The target is a DinB-like domain-containing protein from Chloroflexota.

Target sequence: MDYSEIIISQYQAALEMLKQTIARCPDSIWNSPDDKTRFWHIAYHALFYTHLYLQDSEQAFTPWAKHRKEYQFIGHLPWPPHSPPQISEPYDKDSVLEYLAFCQRQVIERVPQLNPEAASGFDWLPFSKLELQFYTIRHIQQHTGELMERLGTRADVKIDWVGMQHTMPTER

Starting minibinder: MFESLEDLRELFRSYAEYSDDYPFRSYYKRIAEEDDPEVLKEILEKFVKSMEFFVALSDPEELKKEVEEALEFVLRLINE

Every structure and binding outcome here is predicted by computation, and none has been measured.

What does S19P do to the starting binder?

Prediction: It is expected to hurt, so the starting design remains the incumbent. The binder's loop residue S19 rests against target P78, whereas the mutant cannot be placed reliably. Proline may restrict the loop's shape.

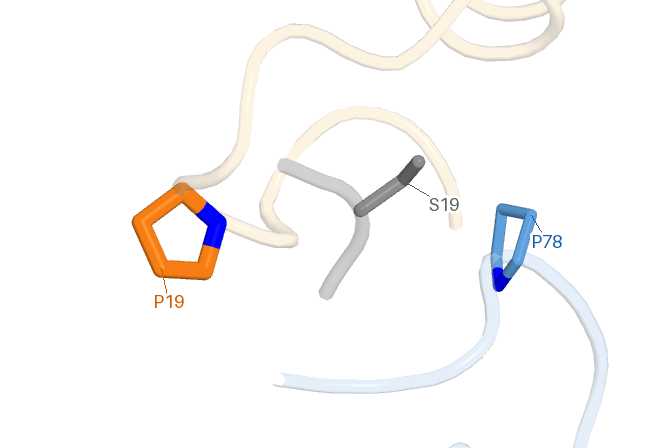
S19P overlaid on the earlier pose near target P78, with the old side chain gray, the new one orange and target residues blue. Only one of the repeated predictions is pictured each time, with dashes for its possible hydrogen bonds; the discussion ignores those that don't recur across predictions.

How does L63A, in the binder's fourth helix, fare?

Prediction: The mutant is less likely to bind, by the model, and is set aside. L63 lies against target W79, and with alanine no dependable pose emerges. A methyl group is probably too small to cover the tryptophan ring.

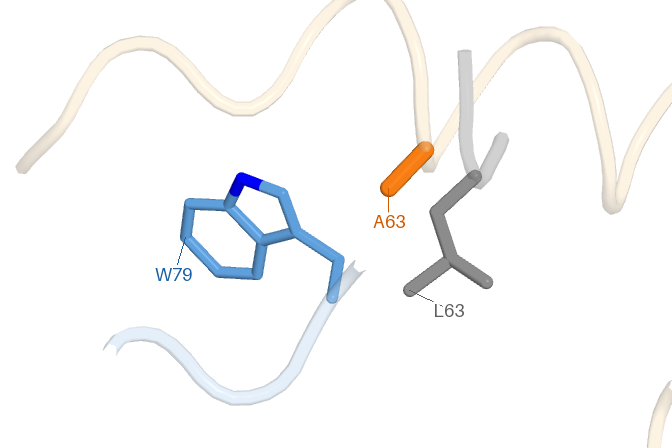
L63A beside target W79.

What follows from Y28R+S58K+P60V?

Prediction: The predicted effect is strongly negative. In the incumbent, Y28 hydrogen-bonds to the backbone of target P78, P60 leans on target W79, and S58 only grazes the target. The mutant's placement is uncertain, and the blame cannot be assigned to any one mutation.

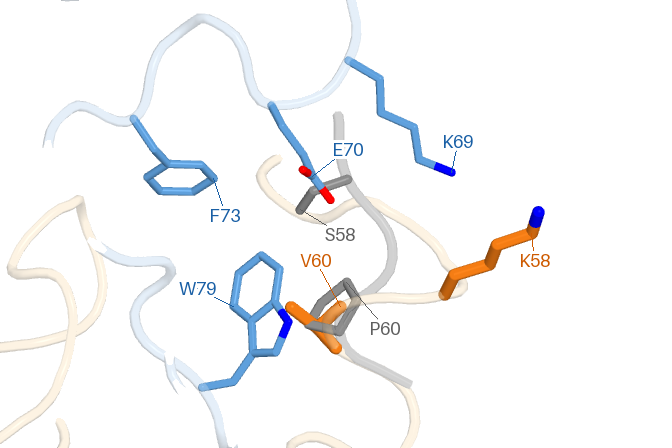
S58K and P60V overlaid on the earlier pose, with target K69, E70, F73 and W79.

What happens when D59E lengthens an acidic side chain in a binder loop?

Prediction: Modelled binding is essentially unchanged, and the incumbent stays. D59 just brushes target K69 and W79, while glutamate reaches K69 and forms a salt bridge. The cost of shedding water may offset what the ion pair offers.

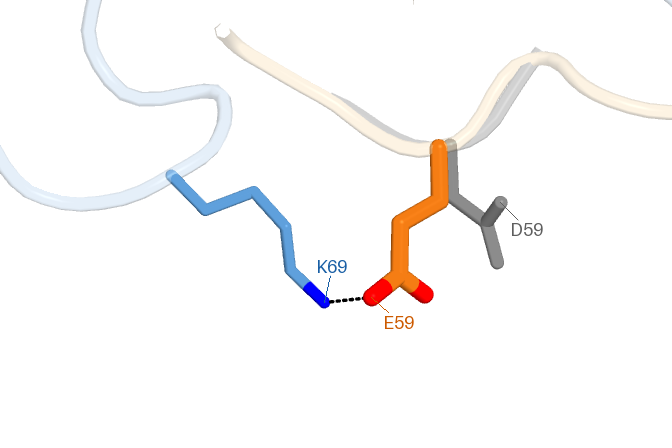
D59E beside target K69.

How does the binder respond to L63I?

Prediction: The modelled interface improves greatly, and this mutant becomes the incumbent. Isoleucine meets target W79 as leucine does, but new contacts appear elsewhere: binder F53 touches target W124, binder L57 touches target H67, and binder D59 forms a salt bridge with target K69. The differently branched side chain may seat this part of the binder more snugly.

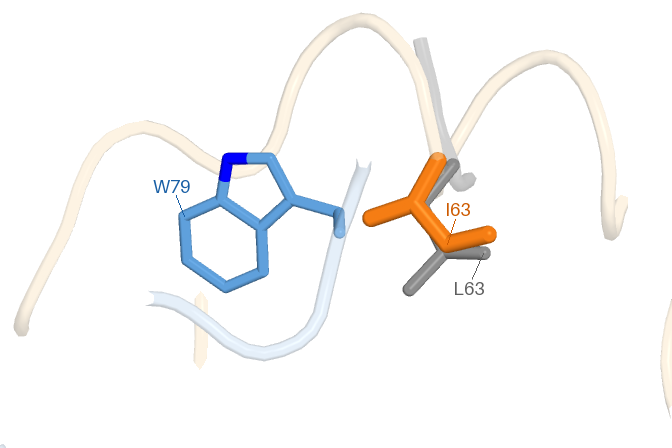
L63I beside target W79.

With I63 in place, what does D59N do?

Prediction: It is predicted to boost binding and is carried forward. Binder D59 pairs with target K69 but also sits near the negative charge of target E70. Asparagine gives up the salt bridge and hydrogen-bonds to E70, while binder V55 gains a backbone hydrogen bond to K69. Relief of repulsion is a plausible reason, and one that the still acidic D59E could not offer.

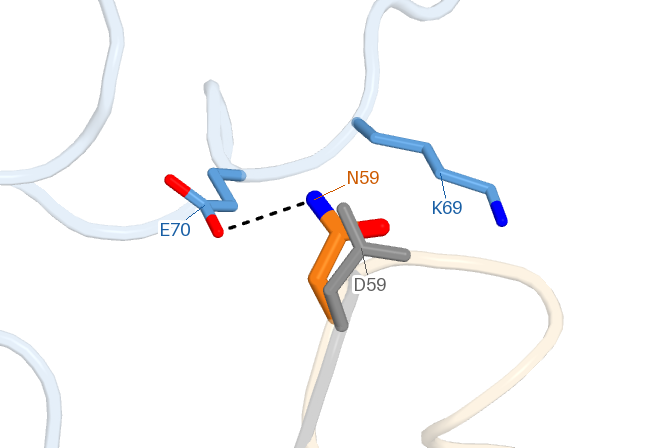
D59N with target K69 and E70.

What is the effect of Y18R+R30K+F53Y?

Prediction: The combination is expected to hurt badly. Binder position 18 still touches target H82, but K30 trades arginine's salt bridge with target D123 for a hydrogen bond to its backbone, and binder K46 loses its bridge to D123 too. Tyrosine at 53 keeps target E58 and F61 but loses L52 and W124. Either the lost ion pairs or the lost packing could be responsible.

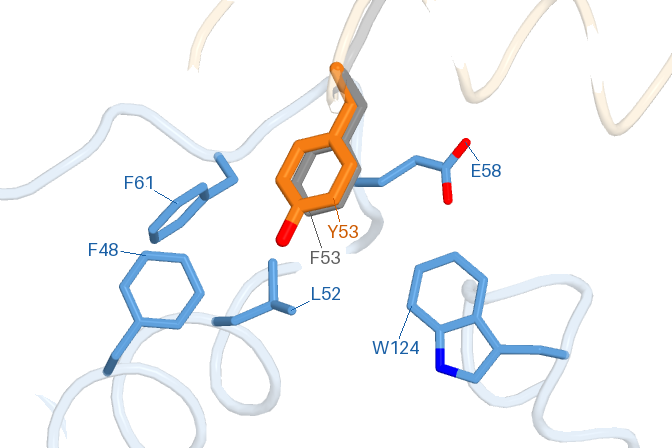
F53Y among target F48, L52, E58, F61 and W124.

How does L57E, in the binder's third helix, turn out?

Prediction: The modelled interface deteriorates sharply. Leucine nestles against target F48, F61, P63 and H67, whereas glutamate retains only the packing with P63 and a hydrogen bond to H67. Binder F53 also loses target L52 and W124, and binder R30 its salt bridge. A charge is probably poorly tolerated beside the two phenylalanine rings.

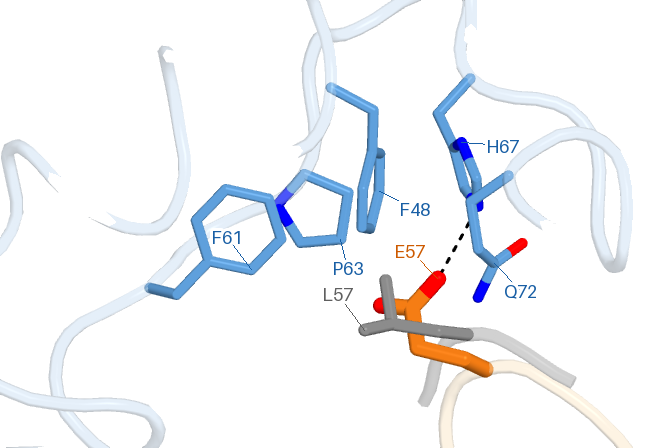
L57E among target F48, F61, P63, H67 and Q72.

And what of L57T at the same position?

Prediction: By the model, this mutant is far more likely to bind, and it takes over as incumbent. Threonine gives up packing with target P63 and H67, but keeps F48 and F61 and the backbone hydrogen bonds to H67 and E70. It adds hydrogen bonds to target Q72 through both backbone and side chain. Binder F53 now reaches target F48, and binder K49 target Q59. The site seems to suit a small, uncharged residue with a methyl for the rings and a hydroxyl for the polar edge.

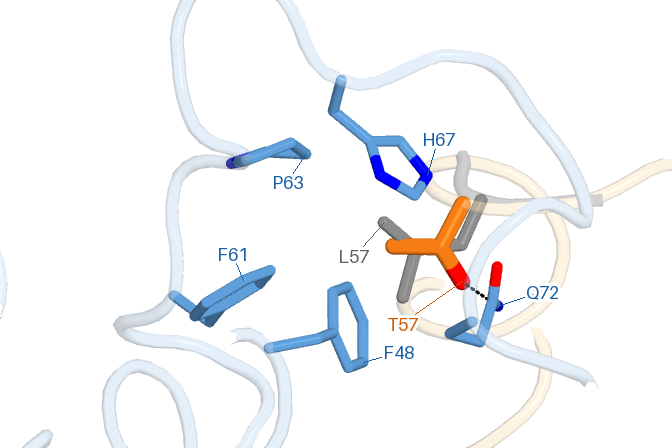
L57T among target F48, F61, P63, H67 and Q72.

What comes of Y18N+V55E+A56K?

Prediction: The predicted effect is positive, and all three mutations join the incumbent. Where A56 hardly reaches the target, lysine hydrogen-bonds to the backbone of target Q59 and F61 and lies along P63. Binder N18 keeps its contact with target H82 and adds a backbone hydrogen bond, while E55 preserves valine's backbone bond to target K69. Binder D20 also picks up target G75 and H76. The mutations arrive together, so their separate shares are unknown.

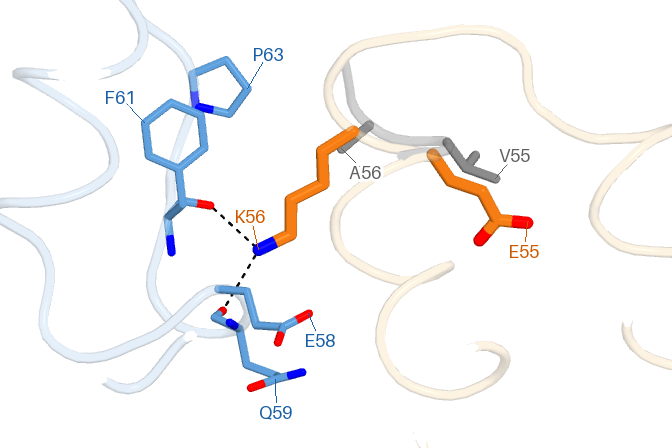
A56K and V55E with target E58, Q59, F61 and P63.

How does the loop mutation S58D compare with the incumbent?

Prediction: It is predicted to diminish binding. Serine sits against target E70 and F73, while aspartate touches F73 and W79 and hydrogen-bonds to K69 and Q72. However, binder T57 loses its bonds to target Q72, and binder F53 loses target F48. The aspartate may be taking a partner that its neighbour uses better.

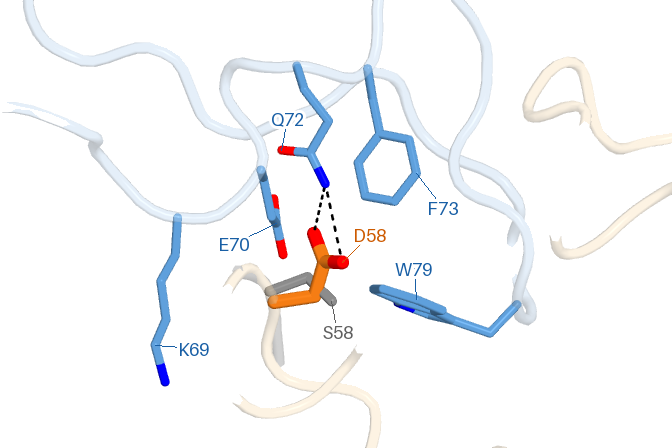
S58D with target K69, E70, Q72, F73 and W79.

What does Y28V do in the binder's second helix?

Prediction: The mutant is much less likely to bind, by the model. Tyrosine both rests on target P78 and hydrogen-bonds to its backbone, but valine makes no lasting contact, presumably because it is too short and has no hydroxyl. Binder S19 picks up a bond to that backbone, yet binder D20 loses target G75 and H76.

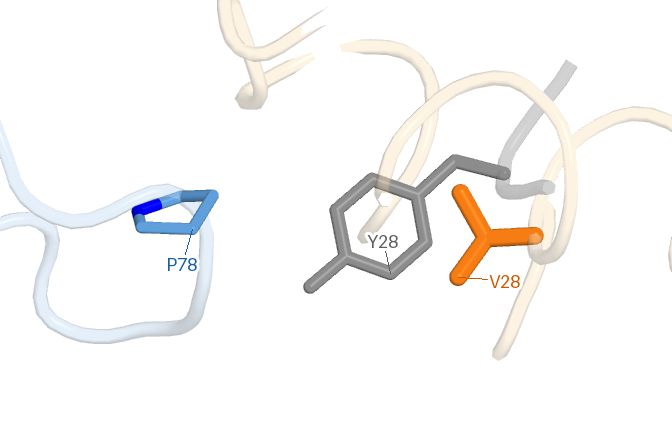
Y28V beside target P78.

What is the outcome of F53P?

Prediction: A large loss of binding is predicted. Binder F53 contacts target F48, L52, E58, F61 and W124, a mostly hydrophobic group. Proline reaches only target E58 and Q59, the binder shifts, and its Y15 and N18 leave target H82. Removing the ring probably empties the patch, and proline may also distort the third helix.

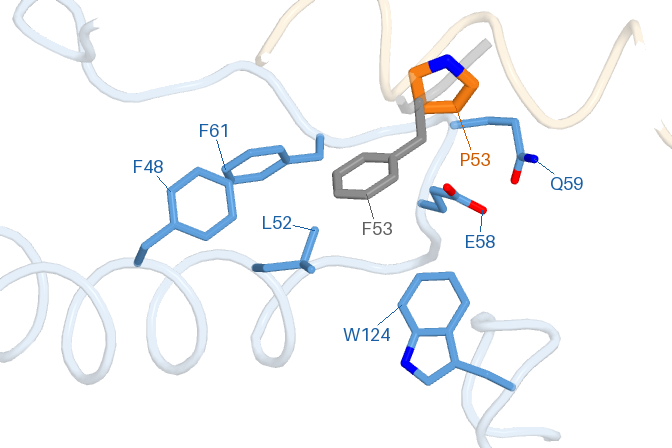
F53P among target F48, L52, E58, Q59, F61 and W124.

What happens when K56D reverses a charge on the binder?

Prediction: The modelled interface deteriorates greatly. Aspartate still touches target P63, but the hydrogen bonds to the backbone of Q59 and F61 vanish, as do more distant contacts of binder Y15, S19 and D20. Backbone carbonyls need a donor, which lysine supplies and aspartate cannot, so this is a likely cause.

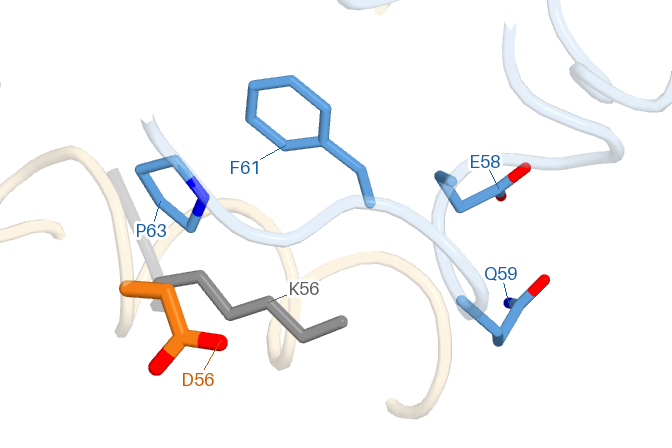
K56D with target E58, Q59, F61 and P63.

How does K46Q+F53Y+K56S fare?

Prediction: It is expected to hurt severely. In the incumbent, K46 forms a salt bridge with target D123, F53 fills the hydrophobic patch, and K56 bonds to the target's backbone. With all three replaced, the model finds no trustworthy arrangement, so contacts cannot show which change matters most.

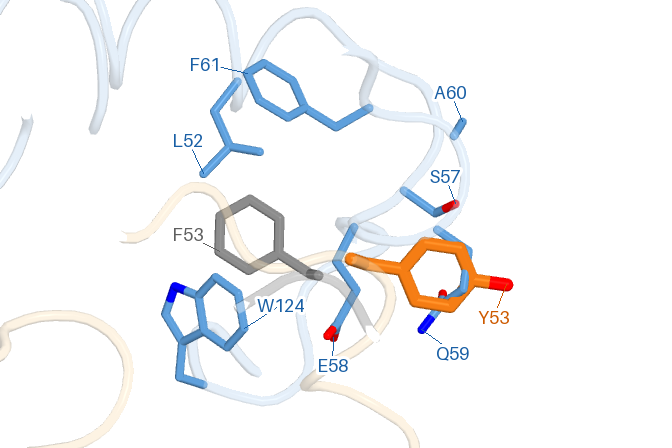
F53Y overlaid on the earlier pose, with target residues including L52, E58, F61 and W124.

What results from D21L+R30N+F53N?

Prediction: The predicted effect is heavily negative. Leucine at binder position 21 keeps target P78 but loses F73 and aspartate's hydrogen bond to Y49. Binder N30 has no stable contact to replace the salt bridge with target D123, and binder N53 touches only target E58 and Q59. Each loss could contribute.

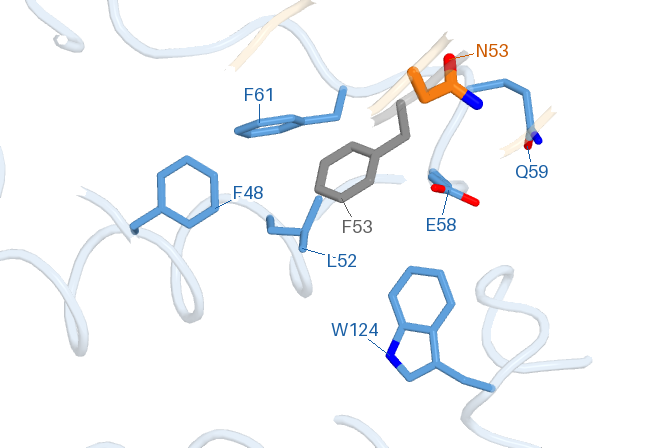
F53N among target F48, L52, E58, Q59, F61 and W124.

What does the neutral amide of K56Q do?

Prediction: It is predicted to diminish binding greatly. Lysine's contacts with target Q59, F61 and P63 give way to a complex too uncertain to interpret. Glutamine can donate hydrogen bonds, so this result and K56D together suggest that lysine's reach or positive charge also matters.

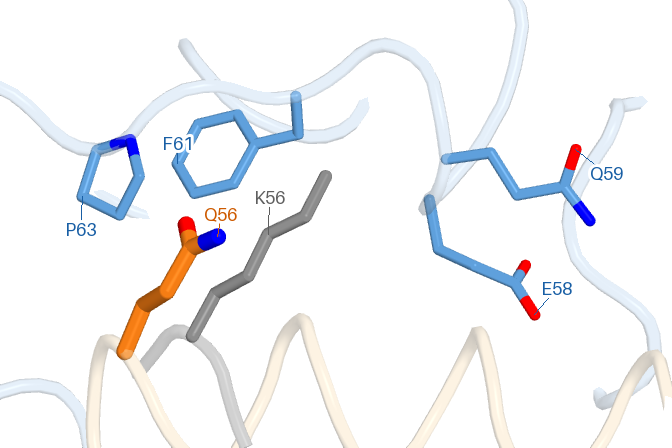
K56Q with target E58, Q59, F61 and P63.

The best design overall carries Y18N+V55E+A56K+L57T+D59N+L63I. Its interface is confidently modelled, and it is predicted to be far more likely to bind than the starting design.

Final sequence: MFESLEDLRELFRSYAENSDDYPFRSYYKRIAEEDDPEVLKEILEKFVKSMEFFEKTSNPEEIKKEVEEALEFVLRLINE

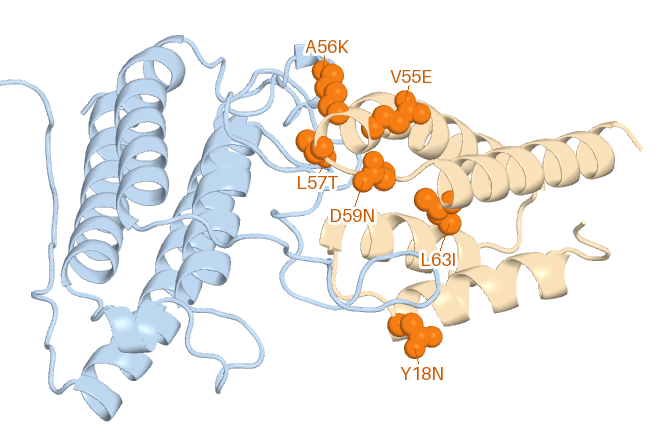
The whole final complex, with the target pale blue, the binder pale orange and the side chains that differ from the start as orange spheres.

The predictions favor a binder whose third helix presents phenylalanine at 53 to target F48, L52, F61 and W124, lysine at 56 to the backbone of target Q59 and F61, and threonine at 57 between the target's rings and Q72. Just beyond, they prefer serine to aspartate at 58, a neutral amide at 59 beside target E70, and isoleucine at 63 against target W79. Tyrosine at 28 holds target P78. Binder D21 bonds to target Y49, and binder R30 and K46 pair with target D123, although these three are never changed alone.

The model disfavors acidic side chains at binder positions 56 to 58, glutamine at 56, proline at 19 or 53, and smaller side chains at 28 or 63. A new polar contact is not enough by itself: the favored designs add hydrogen bonds while keeping the target's aromatic patch covered.